The target is a DUF2170 family protein from Halomonas.

Target sequence: MTSITSIKNDIAEHVMWNLDLQHDCIRITNDDEIDVYLAHHGHQIIIESLLFESDAVIDSASLNDHILRTHQLLPLSSVGIKNIGGVDYYIAFGALSSTSSSQDIIHEIDVLMSNIPKFVSAYSDHIRVGEPA

Starting antibody Fv, with VH and VL each numbered sequentially: VH: EVQLQESGPSLVKPSQTLSLTCSVTGDSISYLGGSWIRKFPGNKLEYMGYIKLLFSAYYHPSLKSRISITRDTSKNQYYLQLNSVTTEDTATYYCARGLLAYWGQGTSVTVSS VL: DIVLTQSPATLSVTPGDSVSLSCRASQSVDNRLHWYQQKSHESPRLLIKYAKRLVSGIPSRFSGSGSGTDFTLSINSVETEDFGMYFCQQRKELPYTFGGGTKLEIK

The predicted pose of the binder on its target:
């Protein structure tokens, strides 16, 4: 059975990312300070990153239709909605078999990190950006 | 190639507000975060704070009551606002992107009457 | 706040010498210690990340070692372009902090 600690140790020798083991996931941070969270759930490994809060979305029905038609255009990553601490977020994520090699896991993370700016840019017209606190 | 450049006044009077702009070229700031750092006379560096797209800005506790970091993604710019400045705020101000060390050239700001 | 103490404050050397610069943290920062170089009239440049990982494009004469509280930046065979200021930075815990710097100067 692959453990989260085992995954961290396996990829740590091959990457220049900061790896921070948390209770049930690994927080992975690159030099642009993009965070990706890796979790192991049964038969799969999930990597995910937050894009924006659902409350920031101007018209969720319009955005969701657009996402469903377009998110597959970026390789290896998908877009979804996840509730975290009572707040709904749009997330970008990838899913792998729990038997995936460390090389495959690293590739998925690398692609997800490169896709985050692209997803945000692609959907930014649908969100209220830059509003001061 | 990513480049950052600070702009703003070189002289500000005490009690006024210091306003600086960081212009980014070569990449979009739509997601990627921006940081502000200052270097005091005597080579002391202070990490002032950062902002990421839709997440809360972080501010150094000593500055929290008078600092604001904002952005305009359509202009690809970050902004620093520091209220109620004193001569202790005289420094070279840098914008930067995270750990990758894309730093601006720095802009020297003197607070003096 | 985590205090980083760099020593020596100034290091005078002749090109070709090998040198070591020290950074000590007031509490453990694990491997989240980074080294920057700043030459006169230039911006800081990241040399070493996560204590010992050399940044792409930085000459291999630079290396980093240490973990926890004691860190070293080493330069094998100093070249004339290496003179300037060197800073360590911790990013384990907010607020992120810098050391006071070491000035590497020609003897």
């Amino acid at each position: 059975m692959t453990s989260i600690t085992s995954i961290k140790n396996d990829i740590a020798e091959h990457v220049m990312w900061n790896l921070d083991l948390q209770h049930d996931c690994i927080r992975i941070t690159n030099d642009d300070e993009i965070d990706v969270y890796l979790a192991h759930h049964g038969h799969q490994i999930i990597i995910e990153s937050l894009l924006f809060e659902s409350d920031a979305v101007i018209d969720s029905a319009s955005l969701n239709d657009h996402i469903l038609r377009t998110h597959q255009l970026l390789p290896l990553s998908s877009v979804g909605i996840k509730n975290i601490g009572g707040v709904d977020y749009y997330i970008a994520f990838g899913a792998l078999s729990s038997t995936s090699s460390s090389q495959d896991i690293i590739h998925e993370i690398d692609v997800l990190m490169s896709n985050i700016p692209k997803f945000v840019s692609a959907y930014s017209d649908h969100i209220r950006v830059g509003e001061p606190a | 190639e990513v480049q950052l450049q600070e702009s703003g006044p070189s002289l500000v009077k005490p009690s006024q507000t210091l306003s600086l702009t960081c212009s980014v070229t070569g990449d979009s700031i739509s997601y990627l975060g921006g940081s502000w750092i200052r270097k005091f006379p005597g080579n002391k560096l202070e990490y002032m704070g950062y902002i990421k797209l839709l997440f809360s800005a972080y501010y150094h506790p000593s500055l929290k009551s008078r600092i604001s970091i904002t952005r305009d993604t359509s202009k690809n710019q970050y902004y620093l606002q520091l209220n109620s400045v004193t001569t202790e705020d005289t420094a070279t101000y840098y914008c930067a992107r995270g750990l990758l060390a894309y730093w601006g050239q720095g802009t020297s700001v003197t607070v003096s009457s | 706040d985590i205090v980083l103490t760099q020593s020596p404050a100034t290091l005078s050397v002749t090109p070709g010498d090998s040198v070591s610069l020290s950074c000590r943290a007031s509490q453990s920062v694990d491997n989240r210690l980074h080294w920057y170089q700043q030459k006169s009239h230039e911006s800081p440049r990241l040399l070493i990340k996560y204590a010992k990982r050399l940044v792409s494009g930085i000459p291999s004469r630079f290396s980093g070692s240490g973990s926890g509280t004691d860190f070293t930046l080493s330069i094998n065979s100093v070249e004339t372009e290496d003179f300037g200021m060197y800073f360590c930075q911790q990013r384990k815990e907010l607020p992120y902090t810098f050391g006071g710097g070491t000035k590497l100067e020609i003897k």

Every structure and outcome here is a computed view of the interface, and none is a laboratory measurement.

## Candidate 1: VL 53

What happens with VL R53S, in CDR-L2?

Result: A predicted loss. R53 packs against target M16, and with serine the complex has no reliable pose. Arginine's long side chain probably reaches a surface that serine cannot. The starting design remains the current lead.

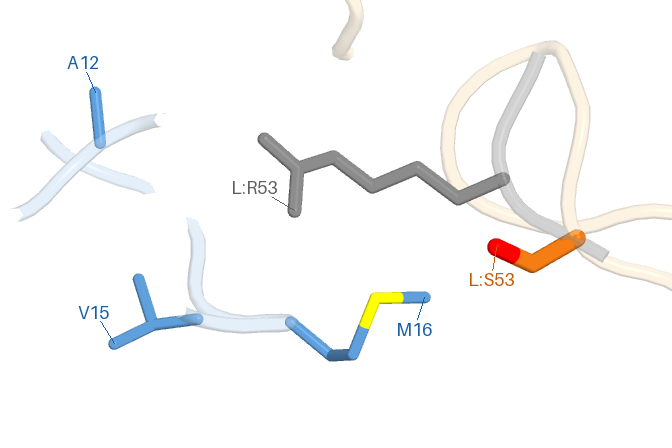
VL R53S beside target A12, V15 and M16, with the old side chain gray, the new one orange and the target's residues blue. The close-ups each come from a single predicted structure, whose polar contacts are dashed; the text follows the consensus of the predictions, so the two can differ.

## Candidate 2: VH 98

How does VH G98K, in CDR-H3, fare?

Result: The modelled interface improves. Glycine only grazes target D31 and E33, whereas lysine forms a salt bridge with target D32. A positive charge on a long, flexible side chain plausibly suits this acidic stretch.

The pose shifts, and VH L54 trades target F52 for V129. Target D31 loses its backbone hydrogen bond with VH L99 and its packing against VL K49. G98K is carried forward in the new lead.

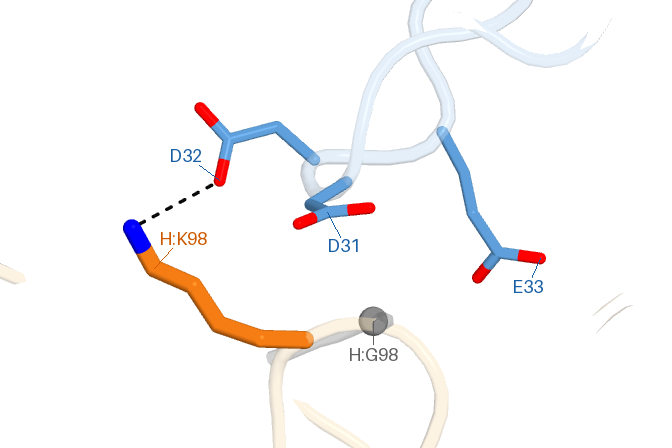
VH G98K with target D31, D32 and E33.

## Candidate 3: VH 54 and 99, VL 94

What follows from combining VH L54Y, VH L99S and VL L94D?

Result: The candidate comes out behind in the prediction. In CDR-H2, L54 lies against target V120, S124, I127 and V129, while tyrosine sits on target L50 and F52 in a shifted pose. The ring may fit leucine's site poorly.

VH 99 exchanges packing on target E33 for hydrogen bonds to the backbone of target D31. VL 94 makes no lasting contact in either form, and VL R32 loses its salt bridge with target D20. No single substitution can be blamed, and none is kept.

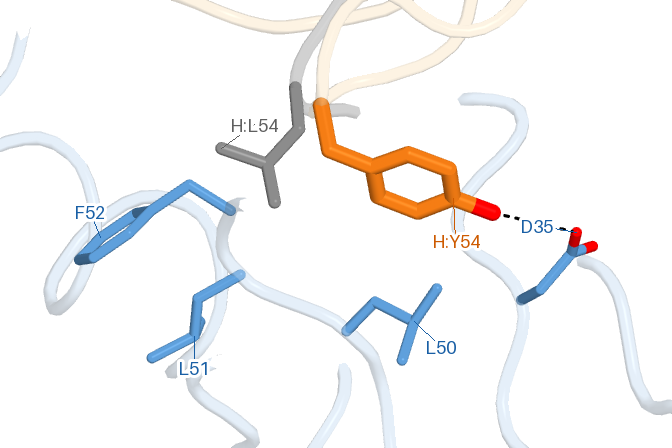
VH L54Y with target D35, L50, L51 and F52, the old binder laid onto the new pose.

## Candidate 4: VH 99

What does VH L99S do alone?

Result: A large predicted loss. The current lead's leucine packs on target E33, and with serine no dependable pose emerges. Leucine's nonpolar bulk may help seat CDR-H3 against the acidic stretch. Serine does allow a pose in candidate 3, so its effect appears to depend on context. L99 stays.

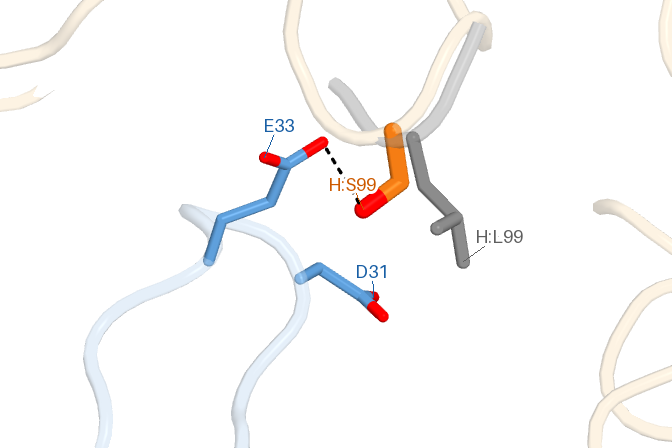
VH L99S with target D31 and E33.

## Candidate 5: VH 31 and 99, VL 49

How do VH Y31W, VH L99N and VL K49Y fare together?

Result: The modelled interface deteriorates. In CDR-H1, tyrosine rests on target P117 and S121, while tryptophan covers V120, S121 and S124 of the same helix. N99 leaves target E33 for packing and a backbone hydrogen bond with D31. Framework position VL 49 gives up its salt bridge with target D31 to pack on M16.

As the pose shifts, VH L32 gains target P117 and VH L53 gains I116, but VH L54 loses target S124 and VL R32 loses its bridge to D20. The added packing may not make up for the lost charge pairs. The current lead is unchanged.

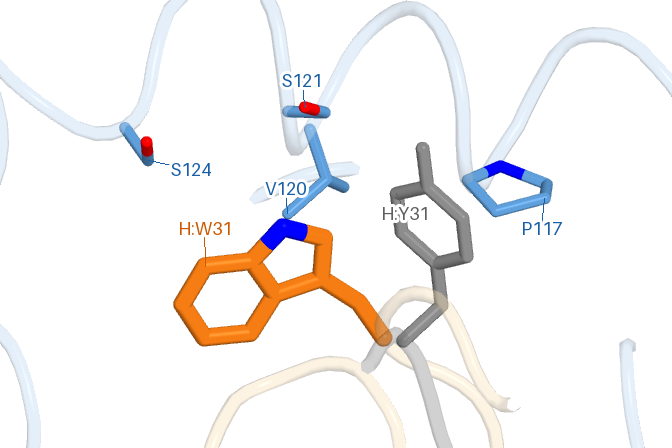
VH Y31W with target P117, V120, S121 and S124.

## Candidate 6: VH 31, VL 50 and 53

What comes of VH Y31I with VL Y50R and R53K?

Result: The prediction puts this candidate far behind, with no trustworthy pose. In the current lead, VH Y31 packs on target P117 and S121, and VL Y50 on target N18. VL R53 packs on target M16 and hydrogen bonds to the backbone of M16 and W17.

Lysine keeps the charge but lacks arginine's broad array of hydrogen bond donors. That may matter, as may the removal of both aromatic rings, but the effects cannot be separated. All three are dropped.

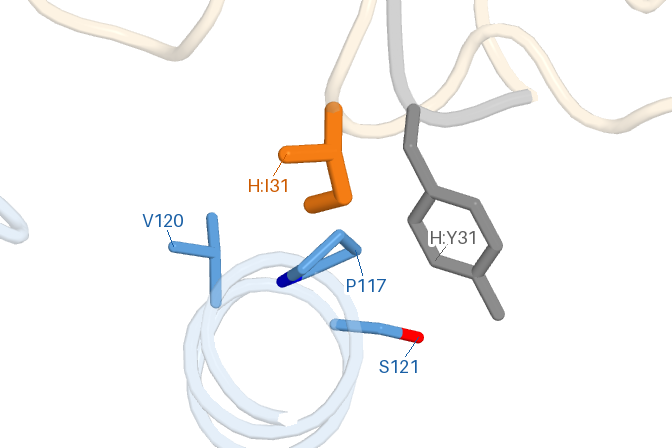
VH Y31I with target P117, V120 and S121.

## Candidate 7: VH 31 and 55, VL 31

What is the effect of VH Y31E, VH F55Y and VL N31F?

Result: The combination brings a predicted loss. In a shifted pose, glutamate at VH 31 keeps target P117 but loses S121. Y55 packs on target F52, where phenylalanine has no stable contact. At VL 31, phenylalanine cannot replace asparagine's hydrogen bond to target N18 and finds no steady partner. These losses may outweigh the new packing, and the current lead stands.

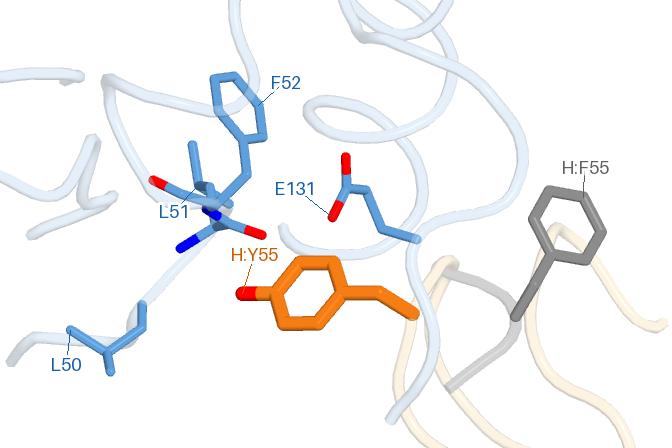
VH F55Y with target L50, L51, F52 and E131, the old binder laid onto the new pose.

## Candidate 8: VL 52

What happens with VL K52T, in CDR-L2?

Result: The prediction is essentially unchanged. Neither residue holds a contact with the target, which probably explains why removing the charge matters so little. The current lead keeps lysine.

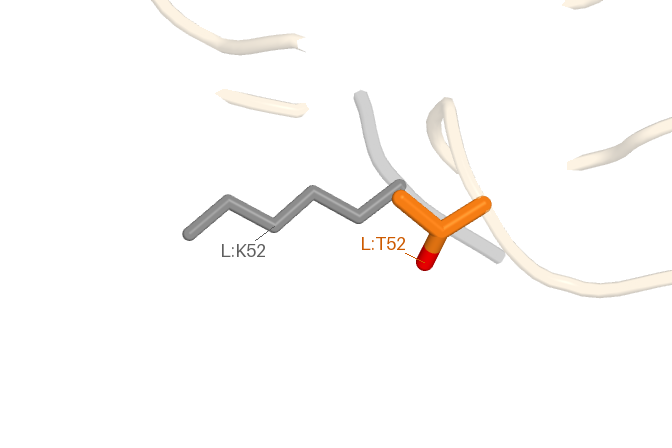
VL K52T, with no target residue close enough to be drawn.

## Candidate 9: VH 98, VL 31 and 32

How does VH K98Y fare alongside VL N31H and R32L?

Result: The modelled interface deteriorates sharply, leaving no credible pose. In the current lead, VH K98 pairs with target D32 and VL N31 hydrogen bonds to target N18. VL R32 forms a salt bridge with target D20, hydrogen bonds to T29 and packs on R27, despite their like charges.

Tyrosine and leucine cannot make those salt bridges, so losing charge pairing on both chains is a likely cause, though each substitution's share is unknown. None is retained.

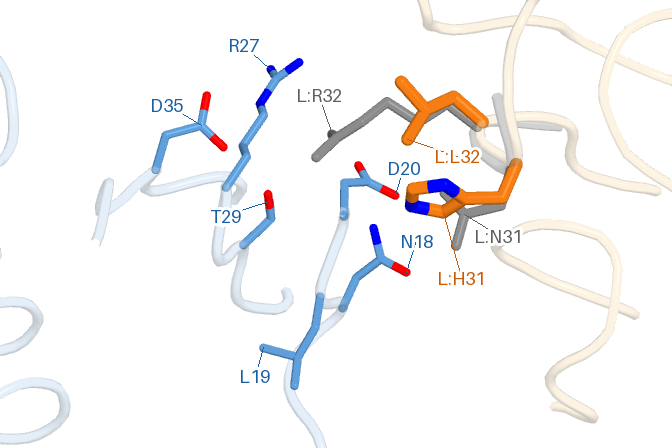
VL R32L and N31H with target N18, D20, R27 and T29, the variant laid onto the earlier design's pose.

## Candidate 10: VH 55 and 57, VL 30

What follows from VH F55L, VH A57P and VL D30S?

Result: A large predicted gain. Where F55 has no lasting contact, leucine packs on target L50, L51, F52 and Y89. Its branched side chain may fit this hydrophobic strand surface better than a flat ring. VH 57 has no steady contact before or after. VL S30 makes a new hydrogen bond to target D20, which aspartate's negative charge would be expected to repel.

Elsewhere, VH Y31 gains a hydrogen bond to target D32, and VH K52 one to the backbone of E33. VH L54 trades target V129 for F52, and VL R53 stops packing on target M16. The credit cannot be divided, and all three substitutions enter the current lead.

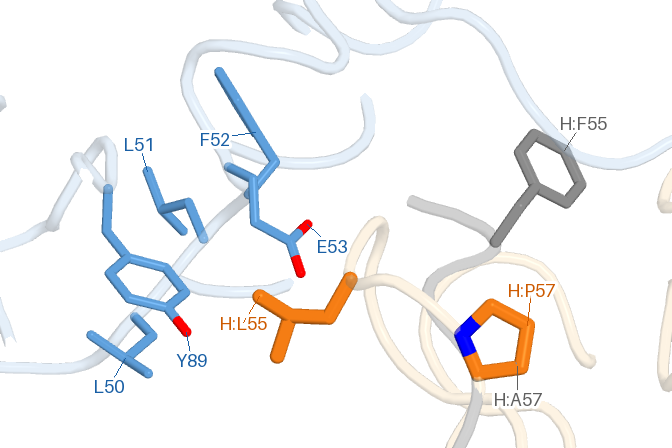
VH F55L and A57P with target L50, L51, F52, E53 and Y89, the old binder laid onto the new pose.

## Candidate 11: VL 91 and 92

What do VL R91S and K92Y do in CDR-L3?

Result: This pair comes out ahead in the prediction. Position 91 surrenders a salt bridge with target E33, and serine only brushes target R27. K92 skims target D20, Q22 and R27, while Y92 makes a hydrogen bond with R27 involving backbone. Removing positive charge near that arginine may help.

VH K52 gains a salt bridge with target D35, and VH L53 packs on V120. VH Y31 leaves target D32, I34 and P117 for S121. Both substitutions are carried forward.

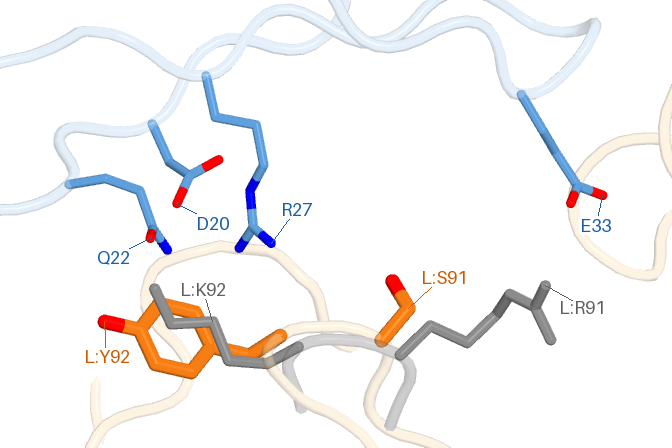
VL K92Y and R91S with target D20, Q22, R27 and E33.

## Candidate 12: VL 49 and 50

How do VL K49S and Y50S compare with the current lead?

Result: The modelled interface holds about level. Position 49 loses its salt bridge with target D31. Position 50 swaps packing on target N18 for a hydrogen bond to it, while VL N31 loses its own bond to N18.

VH L99 gains packing on target T29, VL R53 regains M16, and VL R32 hydrogen bonds to the backbone of target R27. The exchanges seem to cancel, and neither substitution is adopted.

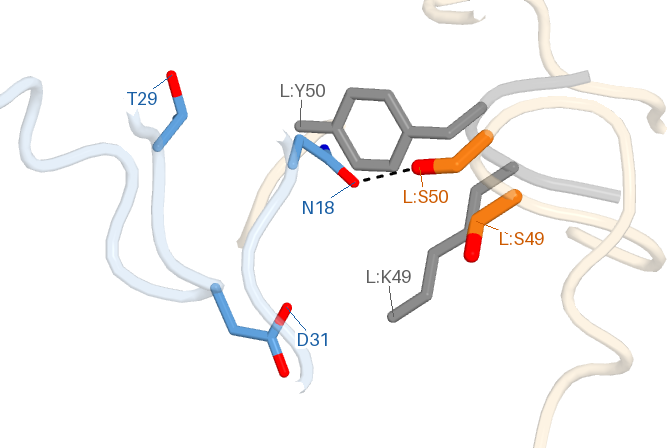
VL Y50S and K49S with target N18, T29 and D31.

## Candidate 13: VH 54, VL 32

What comes of VH L54I with VL R32D?

Result: The candidate falls far behind in the prediction. L54 contacts target F52, V120, S124 and I127, whereas isoleucine, which branches closer to the backbone, touches only L51 and V120. Aspartate at VL 32 pairs with target R27 and hydrogen bonds to N18, but gives up arginine's links to D20 and T29.

VH Y31 loses target S121. VH K52 trades its D35 bridge and E33 backbone bond for a bridge to target E33, and VL R53 regains target M16. Poorer shape fit, the charge reversal or both could be responsible. The current lead stays.

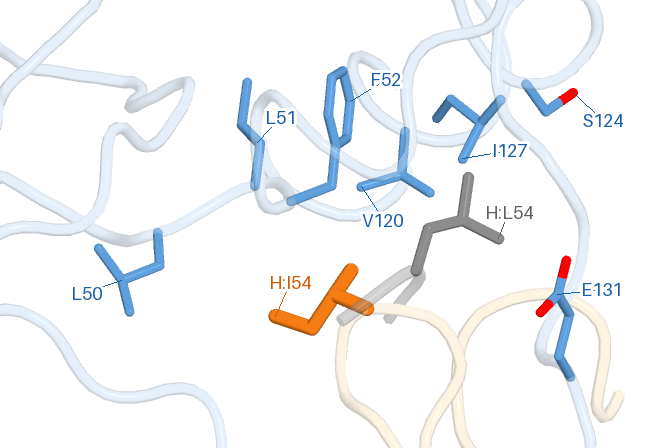
VH L54I with target L51, F52, V120, S124 and I127.

## Candidate 14: VH 28, 33 and 100

What is the effect of VH S28T, G33A and L100G?

Result: The prediction shows a gain. G33 hardly reaches target D32, while alanine packs on target E33, perhaps filling a small gap with its methyl group. Position 100 loses a marginal touch on target E33, and position 28 has no stable contact either way.

VH Y31 adds packing and a hydrogen bond with target S124, and VH I51 packs on target G130. No substitution is tested alone, and all three are kept.

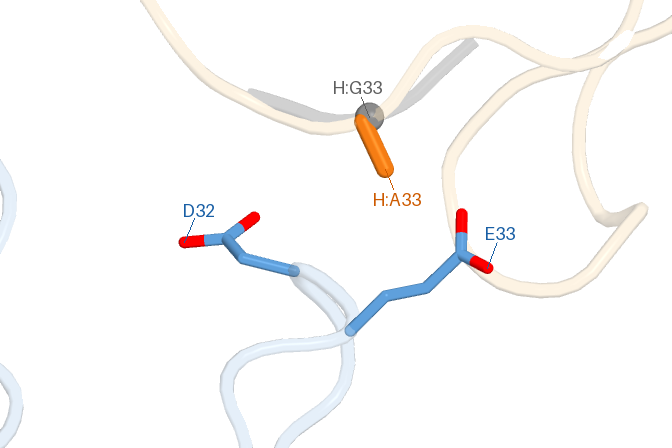
VH G33A with target D32 and E33.

## The resulting design

Candidate 14 is the best overall, far ahead of the start in the prediction and with a confidently modelled interface. It carries VH S28T, G33A, F55L, A57P, G98K and L100G, plus VL D30S, R91S and K92Y.

Final sequence: VH: EVQLQESGPSLVKPSQTLSLTCSVTGDTISYLAGSWIRKFPGNKLEYMGYIKLLLSPYYHPSLKSRISITRDTSKNQYYLQLNSVTTEDTATYYCARKLGAYWGQGTSVTVSS VL: DIVLTQSPATLSVTPGDSVSLSCRASQSVSNRLHWYQQKSHESPRLLIKYAKRLVSGIPSRFSGSGSGTDFTLSINSVETEDFGMYFCQQSYELPYTFGGGTKLEIK

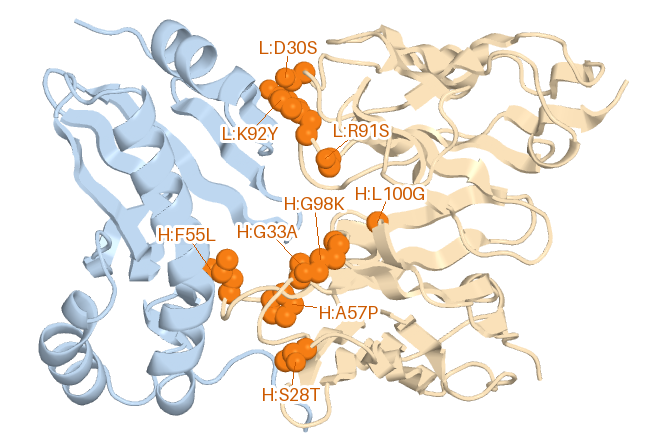
The whole final complex, with the target pale blue, the binder pale orange and side chains that differ from the start as orange spheres.

## What this target wants

The predictions favor leucines at VH 53, 54 and 55 against the largely hydrophobic surface that includes target L50, L51, F52, Y89, I116, V120 and I127. Beside them, tyrosine at VH 31 packs on the helix and hydrogen bonds to target S124.

Along the target's acidic stretch from D31 to D35, they favor lysine at VH 98, supported by VH K52, with VH L99 and a small VH A33 packing on target E33. On the VL side, the favored set is R32 pairing with target D20, a neutral S30 beside it, N31 bonding to target N18, a long R53 reaching target M16, and uncharged residues at 91 and 92 near target R27.

The clearest substitutions to avoid are serine at VH 99 or VL 53, each a predicted loss on its own. Replacing VH Y31, VH L54, VL N31 or VL R32 also looks risky, though that evidence comes only from combinations. Not every salt bridge appears necessary: the one from VL R91 disappears in a predicted gain, and the one from VL K49 can be traded away with little modelled change.